Designing a minibinder against a Natronorubrum protein

The target is a halobacterial output domain-containing protein from Natronorubrum, possibly just one domain of it. All structures and binding effects described here are computed predictions rather than measurements.

Target sequence: MDHHDRLQNDTQVEIQTERQDPESIVETILRGLAALENVPVTELEPLYEQINPDALISFHRHAKDFDTSFTIEFAVDDYTIMLSQTDTVCIRDSRTA

Starting design: MVELELAGARLRISPEDLDVEQIRELFENFIEIFEFQSEEERRRLRKRMEELLRAIEEARRRRRRQ

In silico complex, binder last:
């Protein structure tokens, strides 16, 4: 157990979620957001109102096909989402970042 | 490492092993992720993209002369 719960006021302010086949990177992001919001994925506001998920999936696929190092950082509501060439998605609360 | 930034979104890539067209494809896909931004924002971003691509070509041309 790390020190996050004991040093923070209470909440999870950052989460790392691993993409696992066959899910897309969008599904990985949604699982992480749901965990931070403590709700089922079906209760999240639609991600497609803020980004084009097909374009994100296409970017992720092409970057993996090209075997390139990358990072993408962007905001969804009060969260900052970071992706890289790894299968790890990092999501943190932008208000505490 | 090259960076493209749009309205609070940021893409960084390491272009070393990519040709210019692969880099363009990644930048274009990145721009499409945020298609709900204004046409003005997208136009500015495409201009920035073209500036970066030209800079990469220039740097590669200088390296070849050495």

The 66-residue binder lays its second strand alongside the target's Ser69 to Glu73, pairing backbone to backbone. Its first helix rests against the target helix that carries Phe59, His62 and Phe66, and the following loop reaches the target's Glu49 to Asn52. Each mutant is compared with the parent sequence, meaning the best design so far. Swapped residues always belong to the binder.

1. Problem: What follows from Arg10 to Tyr in the second strand, with Leu26 to Phe and Ile33 to Ser in the first helix? Solution: The mutant scores far below the parent sequence, and no reliable bound structure emerges. In the parent, Arg10 forms a salt bridge with target Glu73, Leu26 nestles among Phe59, His62, Ala63 and Phe66, and Ile33 meets Ile51, Ala55 and Leu56. Lost charge, crowding and lost hydrophobic surface could each contribute.

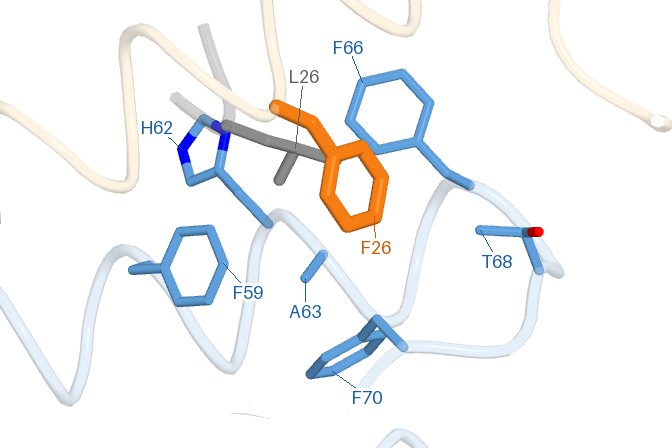
Leu26 to Phe near target Phe59, His62 and Phe66, with the old side chain gray, the new one orange and the target blue. In every panel, a dashed line is a polar contact in that particular model; the text counts only contacts that most of the models share.

2. Problem: How do Arg10 to His, Leu11 to Ala and Leu26 to Met fare? Solution: Predicted binding is weaker. His10 keeps the backbone bond to target Glu73 but not the salt bridge. Ala11, in the strand, is too short to replace leucine's packing against target Phe59 and Ile72, while Met26 trades His62 for Thr68. The two strand losses are plausible causes.

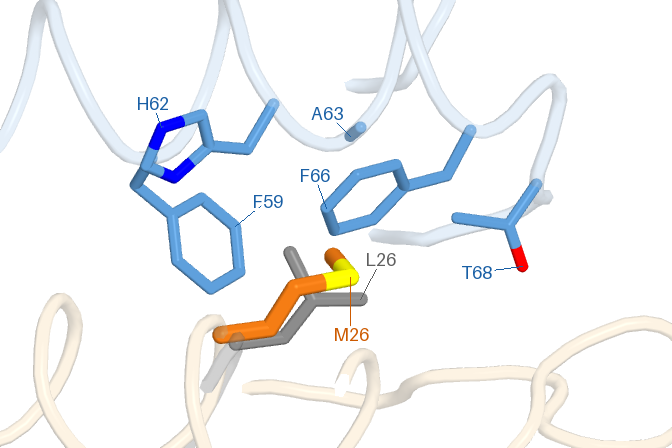
Leu26 to Met beside target Phe59, Ala63, Phe66 and Thr68.

3. Problem: What about Gly8 to Tyr, just before the second strand, with Leu11 to Ile and Leu26 to Arg? Solution: The modelled interaction gets much weaker. Tyr8 gains a backbone bond to target Ala75 and Ile11 keeps leucine's partners, but Arg26 only grazes the patch that Leu26 filled. Binder Ser14 and Leu18 also lose contacts around target Thr68. A charge probably suits this largely hydrophobic patch poorly.

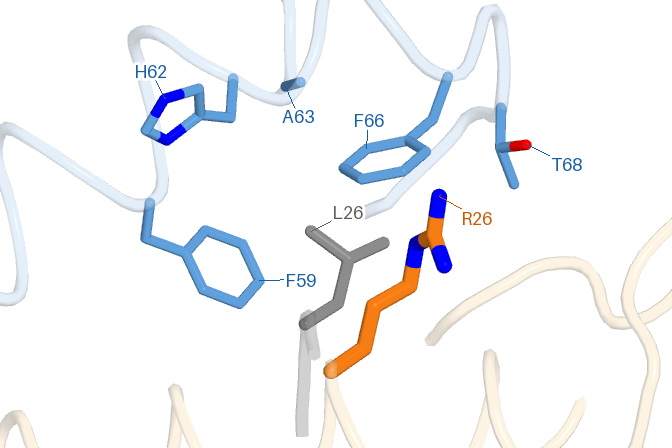
Leu26 to Arg near target Phe59, Phe66 and Thr68.

4. Problem: Where do Arg10 to His, Arg12 to Asn, Phe30 to Leu and Glu35 to Lys leave the design? Solution: It is predicted to bind worse. In the loop, Lys35 exchanges glutamate's hydrogen bond to target Asn52 for bonds to the backbone of Tyr48 and Gln50. Asn12 preserves strand pairing, and helical Leu30 still meets target Phe59 and Ile72, with a smaller side chain. The Glu73 salt bridge is again missing, which may outweigh the new bonds.

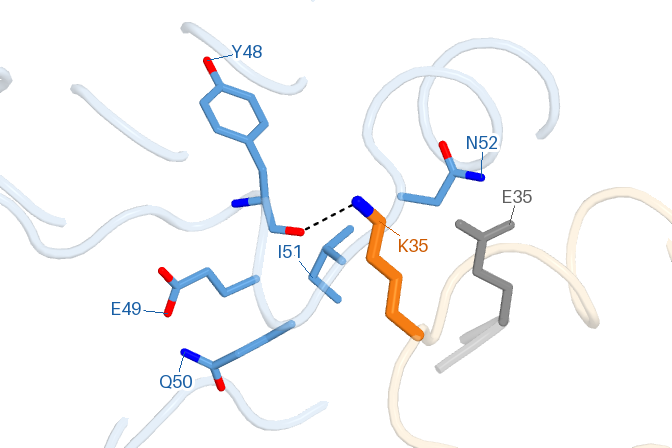
Glu35 to Lys beside target Tyr48, Gln50 and Asn52.

5. Problem: What happens with Glu25 to Arg, Asn29 to Glu and Glu32 to Asp, all in the first helix? Solution: Predicted binding is stronger, and this mutant becomes the parent sequence. Arg25 still lies against target His62 but gives up a hydrogen bond to it. Glu29 keeps asparagine's bond to His62 and contact with Phe59, and extends its packing to His62 and Ser58. Position 32 remains peripheral. Better coverage of the target helix may explain the gain, though no swap is isolated.

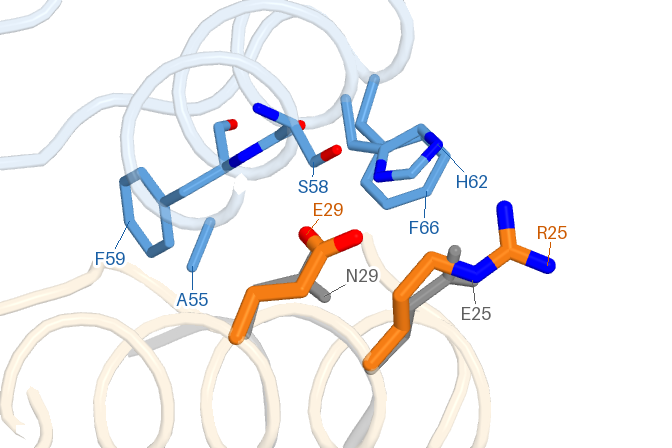
Asn29 to Glu and Glu25 to Arg near target Ser58, Phe59 and His62.

6. Problem: Do Arg12 to Thr and Glu29 to Asp alter the outcome? Solution: The mutant scores about level with the parent sequence, which stays. Thr12 retains the bond to target Thr71, which uses only backbone atoms. The shorter Asp29 packs less on target His62 but hydrogen-bonds to both it and Ser58, apparently an even trade.

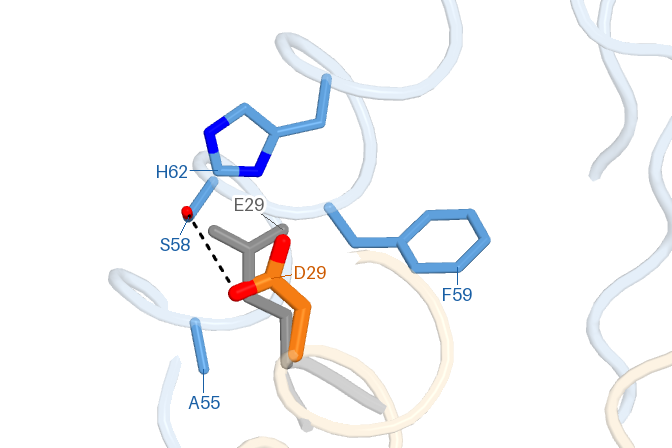
Glu29 to Asp beside target Ser58, Phe59 and His62.

7. Problem: What comes of Met1 to Ser together with Arg12 to Thr, Ile13 to Leu and Ser14 to Asp along the second strand? Solution: The modelled interaction gets stronger, and all four swaps are carried forward. Thr12 and Asp14 maintain backbone bonds to target Thr71 and Ser69. Position 13 shifts from target Phe70 to Thr68, which binder Leu26 now touches too, while position 1 makes no lasting contact. The strand's end may sit better, but the credit cannot be divided.

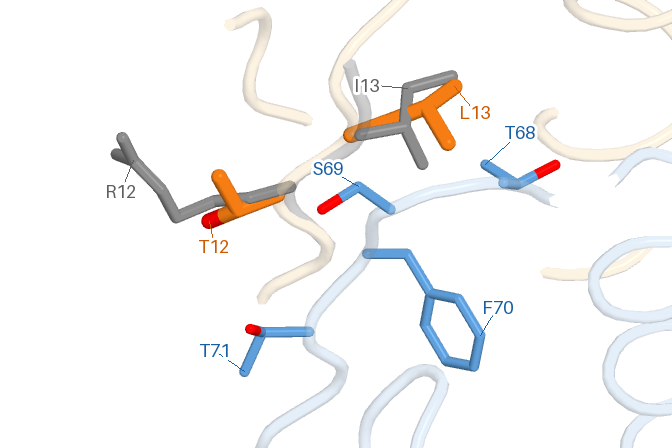
Arg12 to Thr and Ile13 to Leu along target Thr68 to Thr71.

8. Problem: What is the effect of two loop swaps, Ala7 to Pro and Ser38 to Pro? Solution: This mutant is predicted to bind better and becomes the parent sequence. Neither position holds a steady contact with the target, before or after, so contacts do not explain it. Proline restricts the backbone and may steady the loops next to the binding segments.

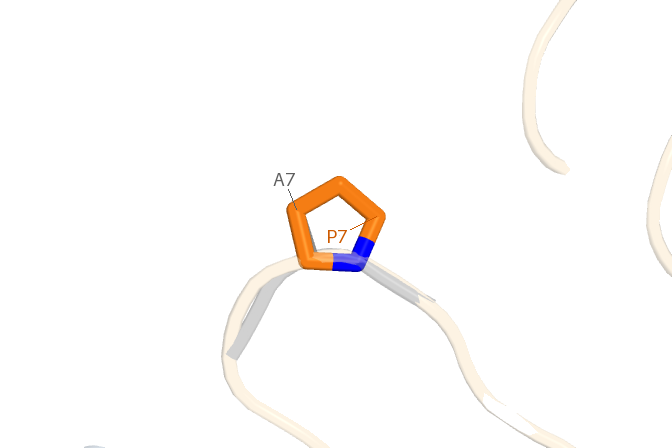
Ala7 to Pro, with no target residue close enough to draw.

9. Problem: How does the first helix take Gln22 to Phe, Leu26 to Trp and Ile33 to Phe? Solution: Predicted binding is far weaker. Position 22 moves from target Phe66 to His62, and Trp26 keeps only Phe59 of leucine's partners. Phe33 reaches target Ile72 and Phe74 but loses Ala55 and the backbone bond to Asn52. Binder Arg25 and Glu29 also lose packing, suggesting that the rings push the helix out of place.

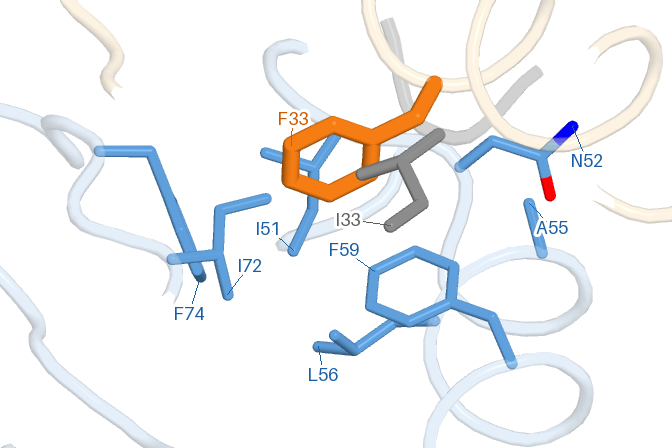
Ile33 to Phe among target Ile51, Leu56, Ile72 and Phe74.

10. Problem: What results from Leu13 to Tyr, Leu18 to Met and Phe30 to Ile? Solution: The mutant scores far below the parent sequence. Tyr13 leaves target Thr68 for Phe70, Met18 in the loop adds Thr68 to its Phe66 contact, and Ile30 keeps phenylalanine's partners. Binder Leu11, however, loses target Phe59, and Asp14 loses its backbone bond to Ser69. Reshaping these hydrophobic residues seems to disturb the strand pairing.

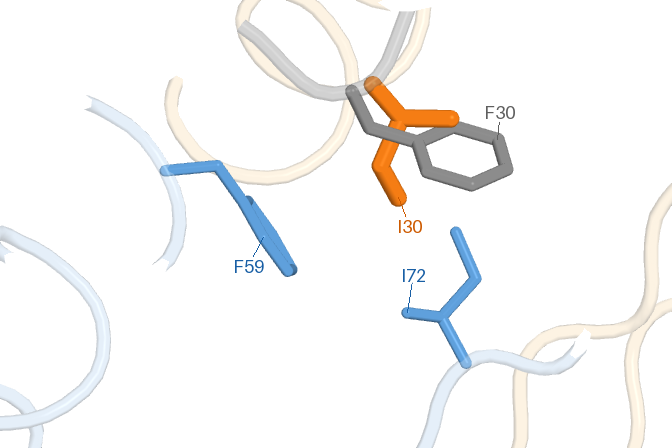
Phe30 to Ile against target Phe59 and Ile72.

11. Problem: How do Ile33 to Phe and, in the following loop, Phe36 to Tyr compare? Solution: The modelled interaction gets weaker. Tyr36 keeps its packing on target Glu49, Gln50 and Ile51 and adds a hydrogen bond to the Tyr48 backbone. Phe33 again gives up target Ala55 while reaching Phe74. Since position 36 loses nothing, the ring at 33 is the likelier cause.

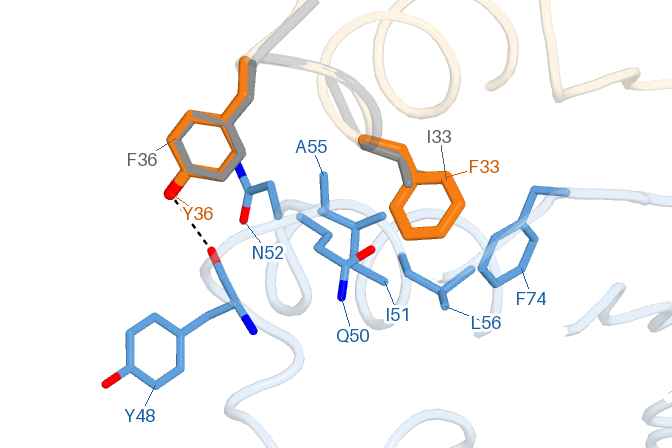
Ile33 to Phe and Phe36 to Tyr near target Tyr48, Ile51, Leu56 and Phe74.

12. Problem: What do Glu29 to Asp, Glu57 to Asp and Gln66 to Asn do? Solution: Predicted binding is essentially unchanged, so the parent sequence stands. Asp29 once more bonds to target Ser58 and His62, and binder Leu13 slips from target Thr68 to Phe70. The other two swaps, in the second helix and at the chain's end, make no lasting contact. Either acid appears to serve at 29.

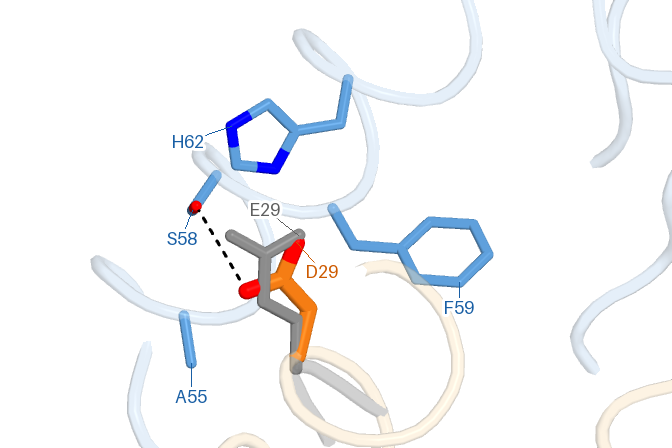
Glu29 to Asp near target Ser58, Phe59 and His62.

13. Problem: What about Glu16 to Gly in a loop, with Glu39 to Pro, Arg42 to Leu and Ala55 to Glu in the second helix? Solution: The mutant scores about the same and is not adopted. None of these positions steadily touches the target in either form, which probably explains the tolerance.

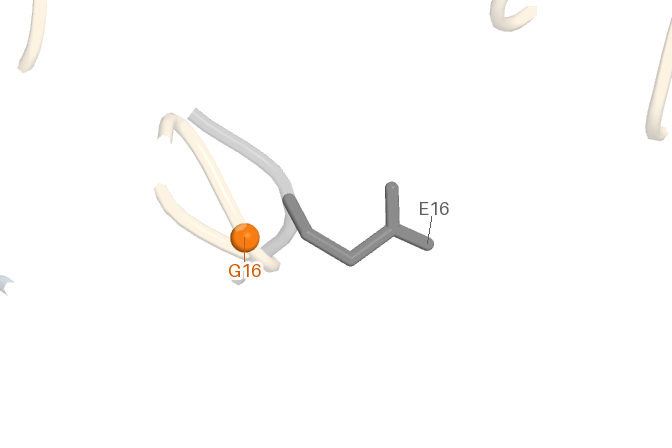
Glu16 to Gly, with no target residue near enough to show.

14. Problem: What follows from Glu3 to Ile, Phe36 to Gly and Glu58 to Ala? Solution: The modelled interaction holds about steady, and the parent sequence stays. Positions 3 and 58, in the first strand and second helix, lie off the interface. Gly36 loses all the ring's packing on target Glu49, Gln50 and Ile51, so that contact seems to contribute little, unless the other swaps compensate.

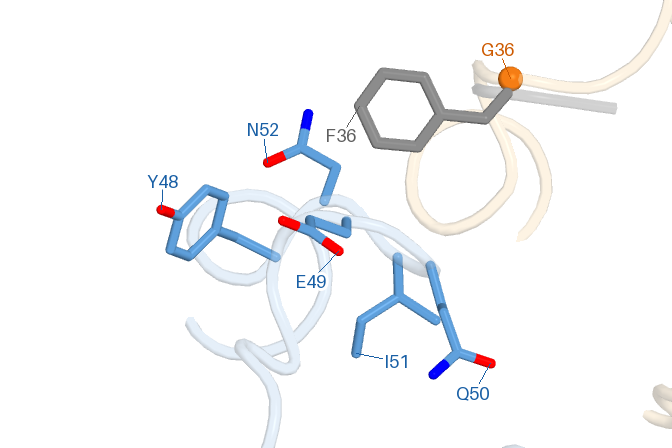
Phe36 to Gly beside target Glu49, Gln50 and Ile51.

15. Problem: How does the design respond to Glu29 to Gln and Ile33 to Tyr? Solution: It is predicted to bind far worse. Gln29 keeps glutamate's contacts but not its charge. Tyr33, like phenylalanine, trades target Ala55 for Phe74, and binder Leu26 loses target Thr68. A large ring with a polar tip probably fits this hydrophobic spot badly, though the lost charge may matter too.

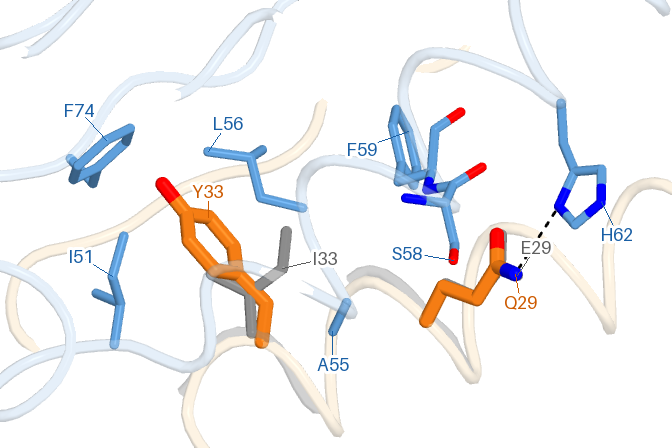
Ile33 to Tyr and Glu29 to Gln near target Ile51, Leu56, Phe59 and His62.

16. Problem: What happens with Arg10 to Met, Leu13 to Phe, Arg25 to Phe and Glu35 to Ile? Solution: Predicted binding is weaker. Phe13 adds target Phe70 and Phe25 adds Phe66, but Met10 cannot form the Glu73 salt bridge and Ile35 loses the hydrogen bond to Asn52. The extra hydrophobic contact apparently fails to repay those polar losses.

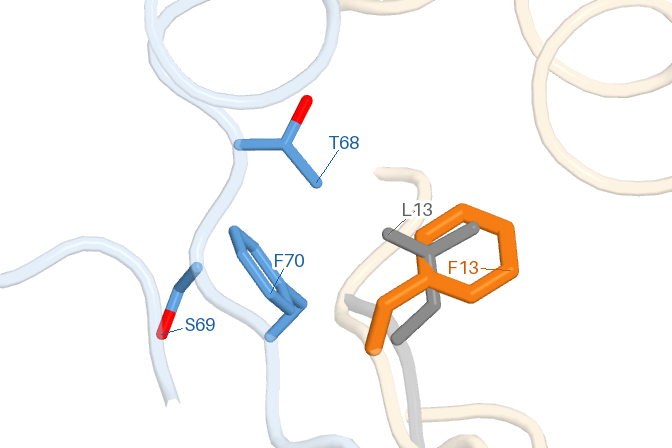
Leu13 to Phe beside target Thr68 and Phe70.

17. Problem: Where do Arg10 to Tyr, Leu13 to Asn, Asp32 to Glu and Phe34 to Tyr lead? Solution: The mutant scores far below the parent sequence, with no dependable placement on the target. The swaps remove the charge that pairs with target Glu73, make hydrophobic position 13 polar, and add a hydroxyl to the loop ring that meets target Ile51 and Phe74. Any of these could hurt, while Glu32 merely restores a peripheral starting residue.

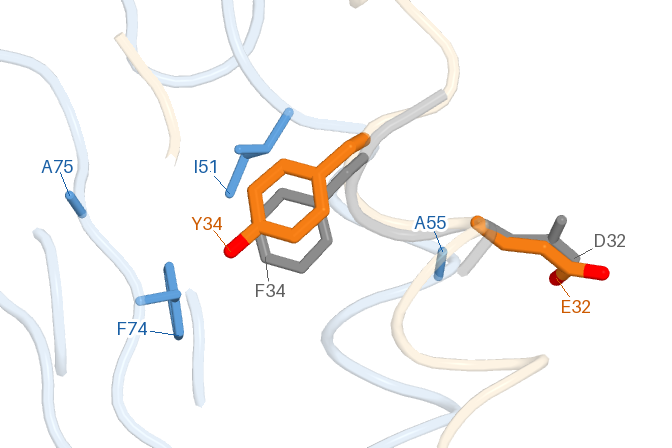
Phe34 to Tyr and Asp32 to Glu near target Ile51, Ala55 and Phe74.

18. Problem: What comes of Ala9 to Ile, Leu11 to Ile, Gln22 to Phe and Phe36 to Arg? Solution: The modelled interaction gets far weaker, and the bound arrangement is too uncertain to read. In the parent, strand residues Ala9 and Leu11 meet target Phe74, Phe59 and Ile72, and Gln22 meets Phe66. Added bulk or branching there may cause crowding, and a charge beside target Ile51 cannot be ruled out as a cause.

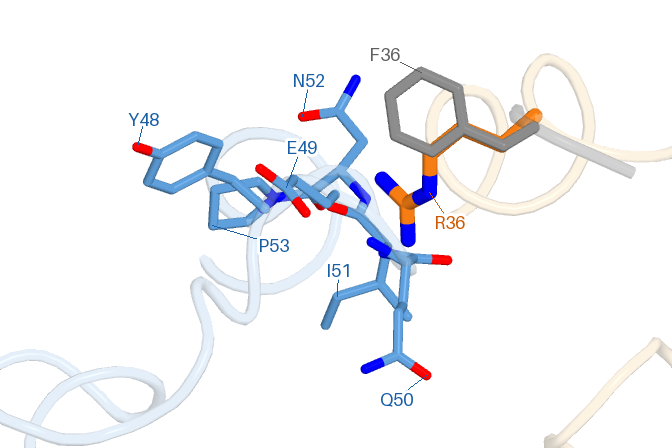
Phe36 to Arg, laid onto the earlier design's pose, near target Glu49, Gln50 and Ile51.

The best design overall is mutant 8, which also carries the swaps of mutants 5 and 7. It is predicted to bind far better than the starting design, and its interface is modelled with confidence.

Final design: SVELELPGARLTLDPEDLDVEQIRRLFEEFIDIFEFQPEEERRRLRKRMEELLRAIEEARRRRRRQ

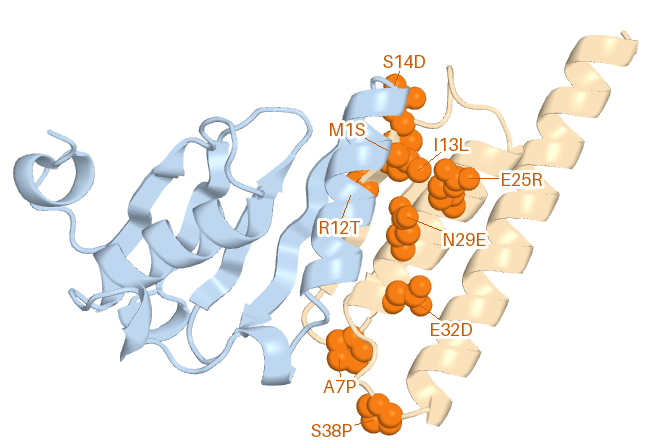
The final complex, with the target pale blue, the binder pale orange and side chains that differ from the start as orange spheres.

Because swaps came in groups, preferences at single positions remain inferences. The predictions favor a binder strand paired with the target's Ser69 to Ala75, with Arg10 supplying a positive charge for target Glu73. They favor well-fitted hydrophobic side chains at the center: Leu11 and Phe30 on target Phe59 and Ile72, Leu26 between Phe59 and Phe66, Ile33 on Ile51, Ala55 and Leu56, and Phe34 on Ile51 and Phe74.

Around that center, the favored design places an acid at 29 for target His62, with Arg25 alongside, and Glu35 for target Asn52. It has Thr12, Leu13 and Asp14 in the strand and prolines at loop positions 7 and 38. Binder position 36 and the tested second-helix positions appear tolerant. The predictions argue against aromatic rings at 22, 26 or 33, a charge at 26, shrinking 11 or 30, and giving up the salt bridge to target Glu73.